The starting design was an antibody Fv modelled against a cation efflux protein cytoplasmic domain-containing protein from an unclassified Salinibacterium. Its heavy chain lay across the target's helices, while its light chain met the neighbouring loops and a strand. All structures and outcomes here were computed, not measured.

Target sequence: MSTNGGDTASSVSKAESDAIRDAINAHPRVQSLVDLRVVRLASDELLVGASIAFPAQDRLAEIAETIEELKAAIREVAPTASGIYLEPDVYRRPDEANPPTDVYFIRGVD

Starting Fv, numbered sequentially along each chain: VH: EVKLVESGPELKKPGETVKISCKASGFTLTSYTTNWVKQAPGKGLKWMGWIMESSGRPTYADDFKGRFAFSLETSASTAYLQINNLKNEDTATYFCARTAWPSPGLAYWGQGTTLTVSS VL: DIVMTQAPATLSVTPGDRVSLSCRASQSISSRLYWYQQKSHESPRLLLKYASELVSGIPSRFSGSGSGSDFTLTINSVEPEDVGMYYCQNTYNYPFTFGGGTKLEIK

The predicted pose of the binder on its target:
């Protein structure tokens, strides 16, 4: 999805998005790639955003190290990526609606 | 294609140290992981852990924390497995194996290094 | 740790038979399951990735199915060269455990 400068920026090719997806999925500590969004800026640079599920036994420090390894891998396959934003996925059941205004799960309670 | 060549067979005594090498040829990609796999005589494959080629960060299975160390010599395209304070139970063939990026599967395997530890 | 259980331990067959090898995970591993073949005195080789994707260069008689916790490797028509050990491996969460193996042999 692109929101920059109307139609002057090139769209992201399938090859570019696939290379980034592959780079994330190649890491042995990535359980799943939950969501990937790649946007080309008017400057021809890429912004990469992803939500990633990590193994439950990984501690915060290990996840942080994995995120840095992932950023390096993404830059290797997409050298024009100027912003890479990777976040650990928050548990969400497939059948949940948007959170109600009065209730929200905060600490991983099912 | 990546080819993995491991160092030759080792005969050791308990308490000694061994360092097994695994040289990759063909090309070097920093996205690969090098995994080590133990196979005791007549037994199945046991995953020992991996080292990230890009960062040199090792991950060990619980049974292989302590006496075992993975390392890299990136300029030589070589990964190492060091086993300190050898025990008879370390007698096994040790395989290095690399992922075929972008898959985490072990597509490239060394020929295995046979280690015998006996007094 | 995710325990990978393979059955049967040994499978004796006649060339041309269709055979199925079972691999069960102690918890769901989605499709993060890999199959390897190890012939006598050789290194393992990767047959299938993501439970069902045939690796380039592997004969089409090999196929895989399953998702979650129950997986099957099928050899449509066994050839004498298929003799060896077959291992499954989880890559859902470390340790990336292997199953105990199924020995395929010719009667």
């Amino acid at each position: 999805m692109s929101t920059n400068g109307g139609d002057t920026a090139s769209s992201v090719s399938k090859a570019e998005s696939d290379a980034i997806r592959d780079a994330i999925n190649a890491h042995p500590r990535v359980q799943s790639l939950v969501d990937l969004r790649v946007v080309r800026l008017a400057s021809d640079e890429l912004l990469v955003g992803a939500s990633i599920a990590f193994p439950a036994q990984d501690r915060l420090a290990e996840i942080a190290e994995t995120i840095e390894e992932l950023k390096a891998a993404i830059r290797e396959v997409a050298p024009t990526a100027s912003g890479i934003y990777l976040e650990p996925d928050v548990y969400r059941r497939p059948d949940e609606a948007n959170p109600p205004t009065d209730v929200y799960f905060i600490r991983g309670v099912d | 294609e990546v080819k993995l060549v491991e160092s030759g067979p080792e005969l050791k005594k308990p308490g000694e140290t061994v360092k097994i090498s695994c040289k990759a040829s063909g090309f070097t990609l920093t996205s690969y992981t090098t995994n080590w796999v133990k196979q005791a005589p007549g037994k199945g494959l046991k995953w020992m852990g991996w080292i990230m080629e890009s960062s040199g960060r090792p991950t060990y299975a619980d049974d292989f924390k302590g006496r075992f160390a993975f390392s890299l010599e990136t300029s030589a395209s070589t990964a190492y497995l060091q086993i300190n304070n050898l025990k008879n139970e370390d007698t096994a063939t040790y395989f290095c194996a690399r992922t075929a990026w972008p898959s985490p599967g072990l597509a490239y395997w060394g020929q295995g290094t046979t280690l015998t530890v006996s007094s | 740790d995710i325990v990978m259980t393979q059955a049967p331990a040994t499978l004796s067959v006649t060339p041309g038979d269709r055979v199925s090898l079972s691999c069960r995970a102690s918890q769901s591993i989605s499709s993060r399951l890999y199959w390897y073949q190890q012939k006598s005195h050789e290194s393992p080789r990767l047959l299938l990735k993501y439970a069902s994707e045939l690796v380039s260069g592997i004969p089409s008689r090999f196929s895989g199915s399953g998702s979650g916790s129950d997986f099957t490797l099928t050899i449509n028509s066994v050839e004498p060269e298929d003799v060896g050990m077959y291992y499954c491996q989880n890559t859902y969460n470390y340790p990336f455990t292997f199953g105990g193996g199924t020995k395929l042999e010719i009667k």

Heavy-chain T33, W50 and M52 and light-chain F96 gathered around target P28. Light-chain Y94 lay against target R29, P55, Q57 and D58, while polar heavy-chain residues met the target's acidic E65, E69 and E76.

Relative to this first parent sequence, heavy-chain R57N with light-chain Y50L made an about equivalent predicted binder. Heavy-chain R57 gave up salt bridges to target E65 and E69 and a hydrogen bond to T66, but its charge no longer sat beside target R29. The light-chain tyrosine had grazed target N25, whereas the leucine rested on P55 in a different pose. Losses and gains may have cancelled, and neither change was kept.

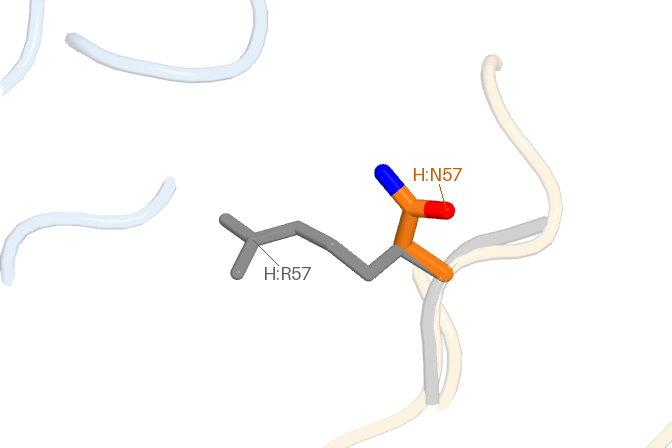
Heavy-chain R57N, with the old binder overlaid on the new pose, the old side chain gray and the new orange; target residues, blue in close-ups, are too distant to appear. Throughout, dashed lines are the polar contacts of just the one model drawn; the text follows the consensus of the predictions, so the two can differ.

The binder bearing heavy-chain T30I, S31T and T59V was predicted to fall far short of the parent sequence. T30 and S31 had hydrogen-bonded to target E76, and T59 to target R29. Isoleucine and valine lack the hydroxyls for those bonds, a plausible cause, though the variant had no reliable pose in which to check.

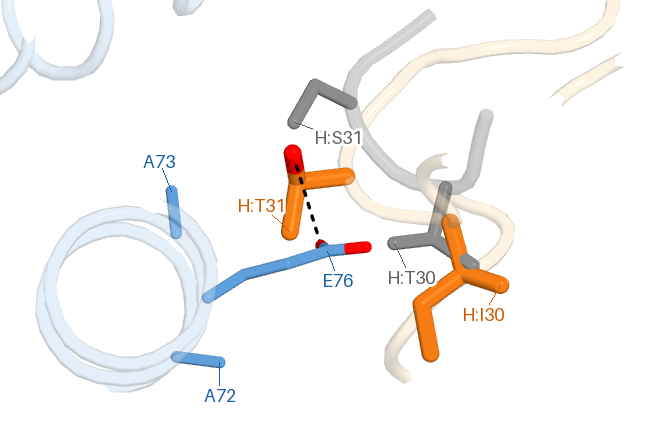
Heavy-chain S31T and T30I beside target A72, A73 and E76.

The predicted affinity conferred by heavy-chain S55M and T59L with light-chain N93F trailed the parent's by a wide margin. The original residues had hydrogen-bonded to target E69, R29 and Q57, respectively. No dependable pose emerged, perhaps because hydrophobic replacements left those polar groups without partners.

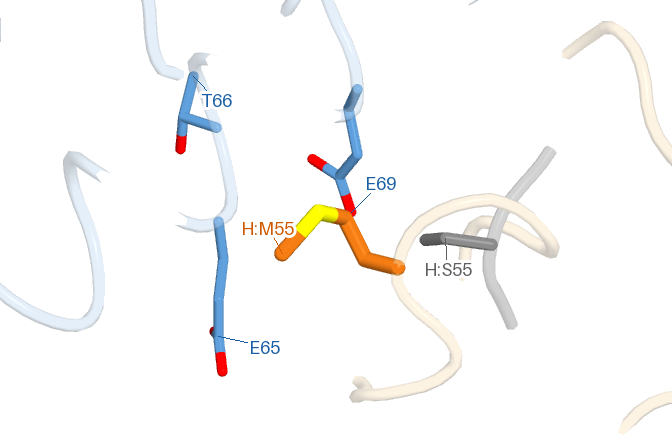
Heavy-chain S55M with target E65, T66 and E69.

When introduced together, light-chain R32V, Y92F and N93Y severely impaired modelled binding. Valine cannot reproduce the arginine's hydrogen bonds to the backbone of target V30 and Q31, and tyrosine may have been too large to replace asparagine at target Q57. Light-chain Y92 had bonded to target Q31 through its backbone, which phenylalanine should allow, but the new contacts were unresolved.

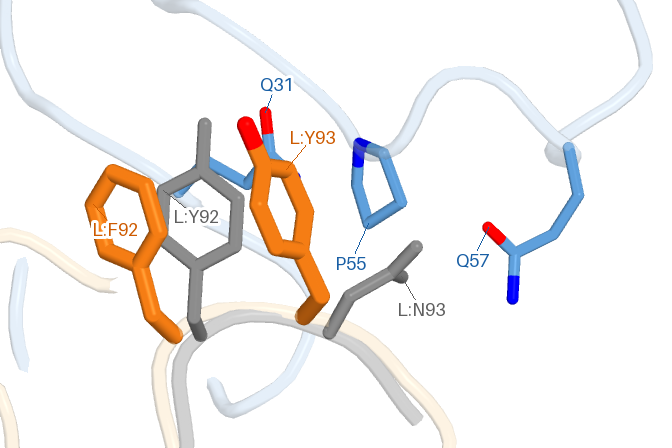
Light-chain N93Y and Y92F near target Q31, P55 and Q57.

In silico, the affinity of the heavy-chain S55G, T59V and P104I variant declined relative to the parent sequence. This step removed the hydroxyls that bonded to target E69 and R29, along with a proline that brushed target N25. Lost bonds or looser loops could account for the decline, although the variant's placement was uncertain.

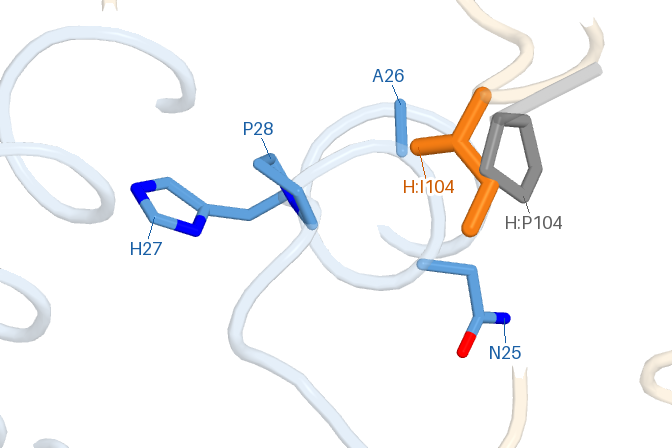
Heavy-chain P104I beside target N25, A26, H27 and P28.

Compared with the parent sequence, heavy-chain T30M with light-chain Y94N made a poorer predicted binder. The threonine had bonded to target E76, while the tyrosine had bonded to target R29 and D58 and lain against P55 and Q57. There was no trustworthy new pose, but asparagine was probably too short to span that patch.

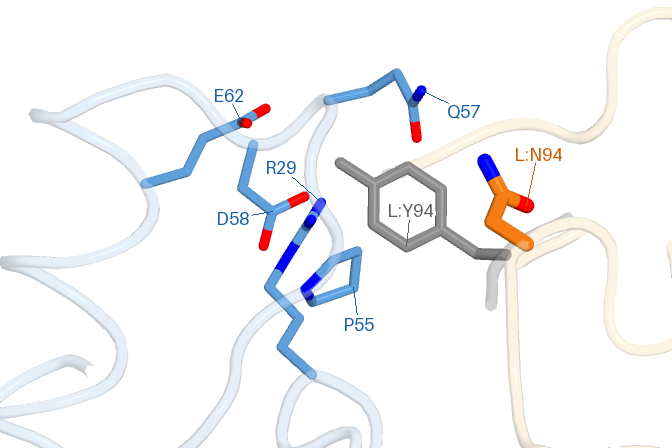
Light-chain Y94N among target R29, P55, Q57, D58 and E62.

The binder carrying light-chain R32P and F96V greatly underperformed the parent in the predictions and could not be placed reliably. Proline has no donor to offer the backbone of target V30 and Q31, and valine would likely cover less of target P28 than the phenylalanine ring had.

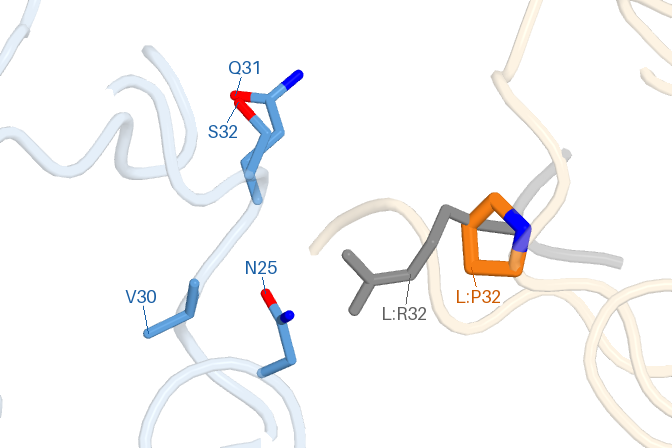
Light-chain R32P with target N25, V30, Q31 and S32.

With heavy-chain W101Y and light-chain Y92T and Y94Q, computed affinity lagged far behind the parent's. The tryptophan had rested on target D22, A23, A26 and V77, light-chain Y92 on target Q31, and light-chain Y94 on the target loops. The pose was unresolved, and with all these side chains shrinking together, none could be singled out.

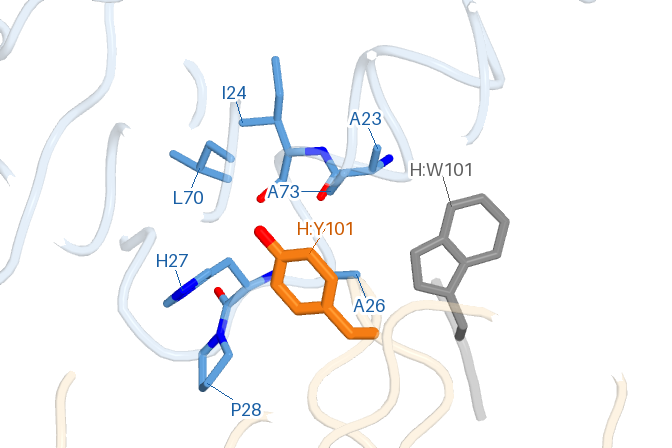
Heavy-chain W101Y near target A23, A26, H27, P28 and A73.

Introducing light-chain R32F and F96H sharply weakened predicted binding and left no clear pose. The first change again removed the donors for the target backbone at V30 and Q31. The second offered target P28 a smaller, more polar ring, which may have suited its hydrocarbon surface less well.

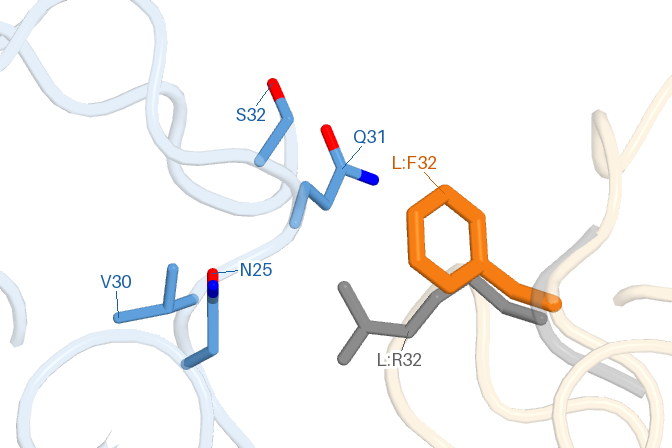
Light-chain R32F beside target N25, V30, Q31 and S32.

In silico, the light-chain Y92F and N93Q variant's affinity was about on par with the parent sequence, which stayed in place. Phenylalanine kept the packing and backbone hydrogen bond to target Q31, suggesting that the tyrosine hydroxyl was dispensable. Glutamine lost the bond to target Q57 and only skimmed Q31. Elsewhere, heavy-chain S31 and S55 lost their bonds to target E76 and E69. In possible compensation, heavy-chain Y32 engaged target A23, A26 and H27, and heavy-chain R57 no longer crowded target R29.

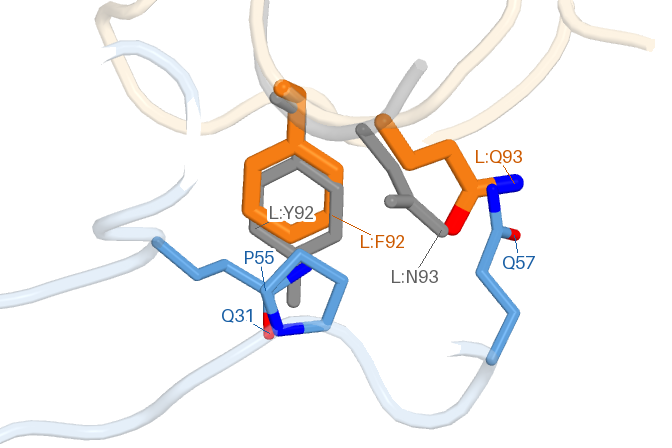
Light-chain Y92F and N93Q with target Q31, P55 and Q57.

Relative to the parent sequence, heavy-chain M52L, S55A and R57Y gave a much poorer predicted binder. The methionine had nestled against target H27, P28 and E69, the serine had bonded to E69, and the arginine had paired with E65 and E69. No firm pose was found. Since the arginine had been lost without net cost in the first step, the missing salt bridges alone seem an incomplete explanation.

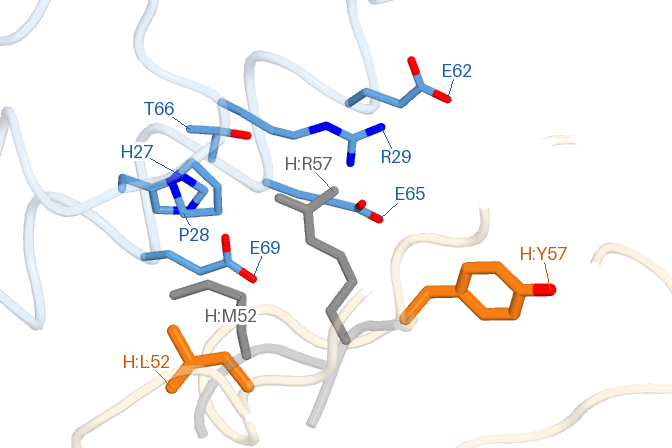
Heavy-chain R57Y and M52L near target H27, P28, R29, E65 and E69.

The binder bearing light-chain R32W and Y94L was computed to perform far below the parent. Its contacts could not be established, but leucine cannot make the tyrosine's side-chain bonds to target R29 and D58. Tryptophan probably could not reach the backbone of target V30 and Q31 as flexible arginine had.

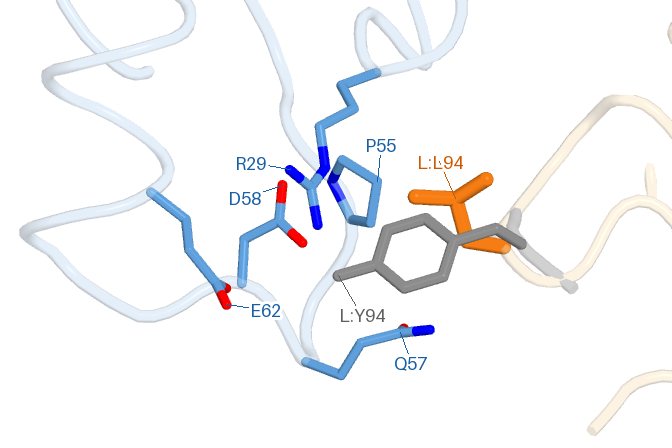
Light-chain Y94L among target R29, P55, Q57, D58 and E62.

The affinity expected from heavy-chain M52S and T99S with light-chain E53Q fell far below the parent's, with no settled pose. Only the methionine had made steady target contact, so lost packing against target H27, P28 and E69 is the simplest reading. Indirect effects of the other changes remain possible.

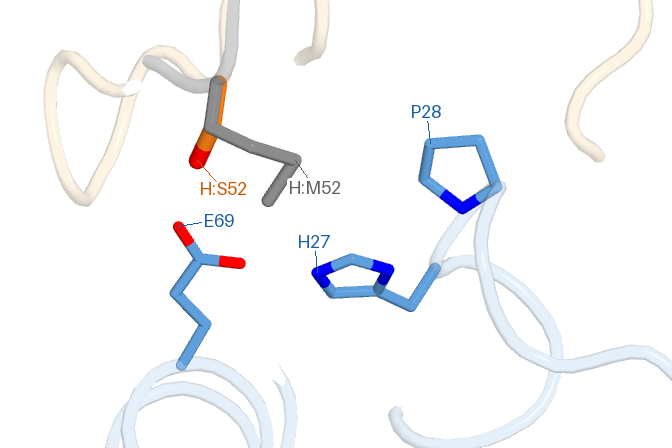
Heavy-chain M52S with target H27, P28 and E69.

When introduced into this binder, heavy-chain L29S, E53I and W101N greatly improved predicted binding, and the variant became the parent sequence. Heavy-chain positions 29 and 53 had no steady target contact before or after. The tryptophan had covered target D22, A23, A26 and V77, whereas asparagine only brushed D22, A23 and A26. These contacts do not explain the gain. Removing a negative charge near an acidic surface, or letting the loops settle differently, might have helped.

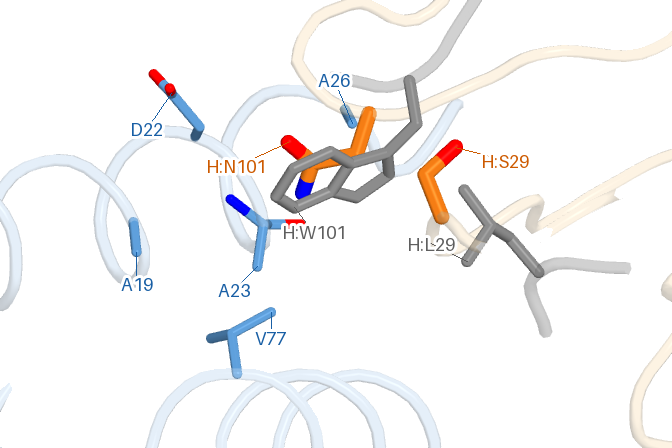
Heavy-chain W101N and L29S with target A19, D22, A23, A26 and V77.

Against the new parent sequence, heavy-chain W50Q, M52L and S55D made a far poorer predicted binder with no reliable placement. The tryptophan had lain on target P28 and R29, and the methionine on target H27 and E69. Besides probably disturbing that packing, this step put an aspartate where serine had grazed target E69, inviting repulsion.

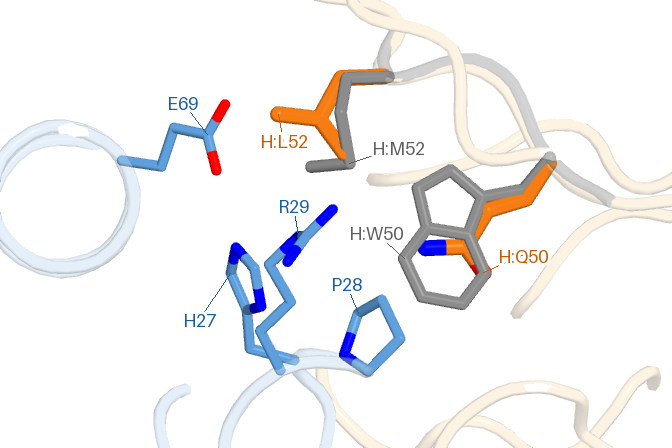
Heavy-chain M52L and W50Q beside target H27, P28, R29 and E69.

The binder with heavy-chain S55A and P104I markedly underperformed the parent in the modelling. The serine had only lightly touched target E69, and the proline target N25 and A26, so the old contacts hardly explain so large a drop, and new ones were unresolved. The proline may have helped shape CDR-H3.

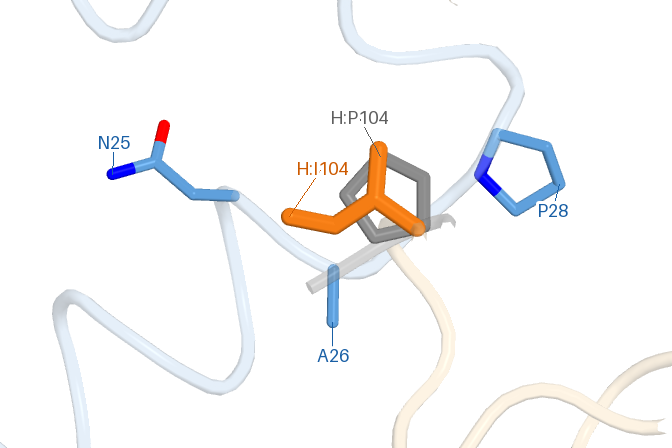
Heavy-chain P104I near target N25, A26 and P28.

The predicted affinity conferred by light-chain R32V, N93D and Y94F trailed far behind the parent's. Valine removed the donors for the target backbone at V30 and Q31, and phenylalanine lacked the hydroxyl for target R29 and D58. Aspartate replaced the partner of target Q57, possibly bringing a like charge near D58. Without a credible pose, these effects could not be checked.

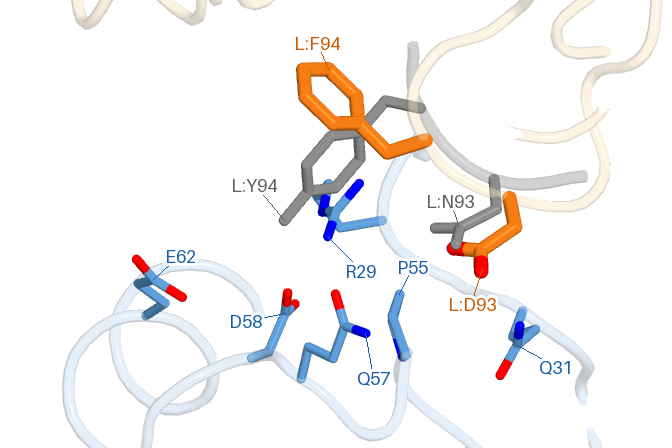
Light-chain Y94F and N93D with target R29, Q31, P55, Q57 and D58.

Introducing heavy-chain T99G and P102G improved modelled binding, and both changes were carried forward. Heavy-chain position 99 made no steady target contact either way, while position 102 went from resting against target D22 to a backbone-to-backbone hydrogen bond with it. Glycine's flexibility and free backbone NH may have allowed that fit. Elsewhere, heavy-chain T30 traded its bond to target E76 for packing against A23, heavy-chain Y32 reached target E69, and heavy-chain S55 bonded to target E65. Heavy-chain R57 also no longer sat close to target R29.

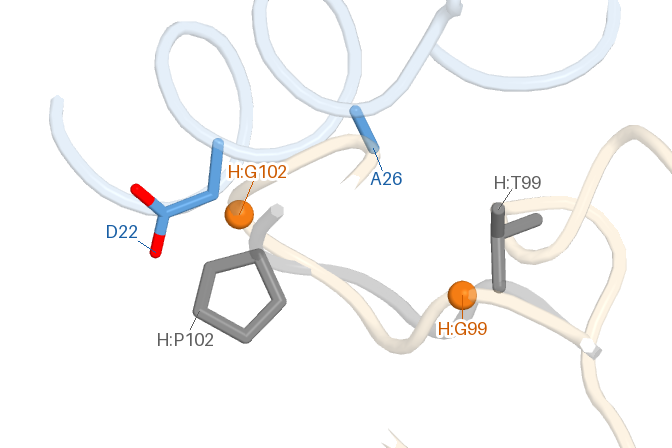
Heavy-chain P102G and T99G with target D22 and A26.

The best design overall carried heavy-chain L29S, E53I, T99G, W101N and P102G with the original light chain. It was predicted to bind far better than the start, with a confidently modelled interface in which heavy-chain S29 now hydrogen-bonded to target E76.

Final sequence: VH: EVKLVESGPELKKPGETVKISCKASGFTSTSYTTNWVKQAPGKGLKWMGWIMISSGRPTYADDFKGRFAFSLETSASTAYLQINNLKNEDTATYFCARGANGSPGLAYWGQGTTLTVSS VL: DIVMTQAPATLSVTPGDRVSLSCRASQSISSRLYWYQQKSHESPRLLLKYASELVSGIPSRFSGSGSGSDFTLTINSVEPEDVGMYYCQNTYNYPFTFGGGTKLEIK

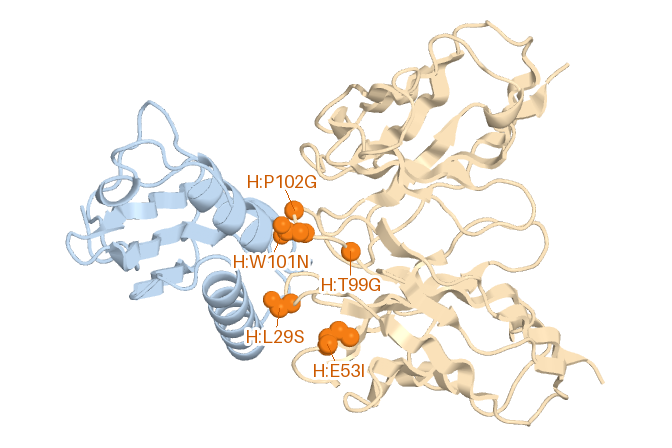
The whole final complex, with the target pale blue, the binder pale orange and side chains that differ from the start as orange spheres.

For this target, the predictions favored aromatic and hydrophobic cover around H27, P28 and R29, supplied by heavy-chain Y32, T33, W50, M52 and P104 and light-chain F96. Around that core they favored polar partners: light-chain R32 for the target backbone at V30 and Q31, light-chain Y94 for target R29 and D58, and heavy-chain T59 for target R29. The target's E65, E69 and E76 were met by heavy-chain serines 29, 54 and 55, with heavy-chain R57 adding a salt bridge. Near target D22, the favored designs had smaller residues at heavy-chain 101 and 102, while light-chain 92 accepted tyrosine or phenylalanine.

The predictions argued against replacing light-chain R32, Y94 or F96 or heavy-chain W50, M52 or P104, and against swapping interface hydroxyls for hydrophobic groups. Because every step combined changes, these preferences for individual positions remain inferences.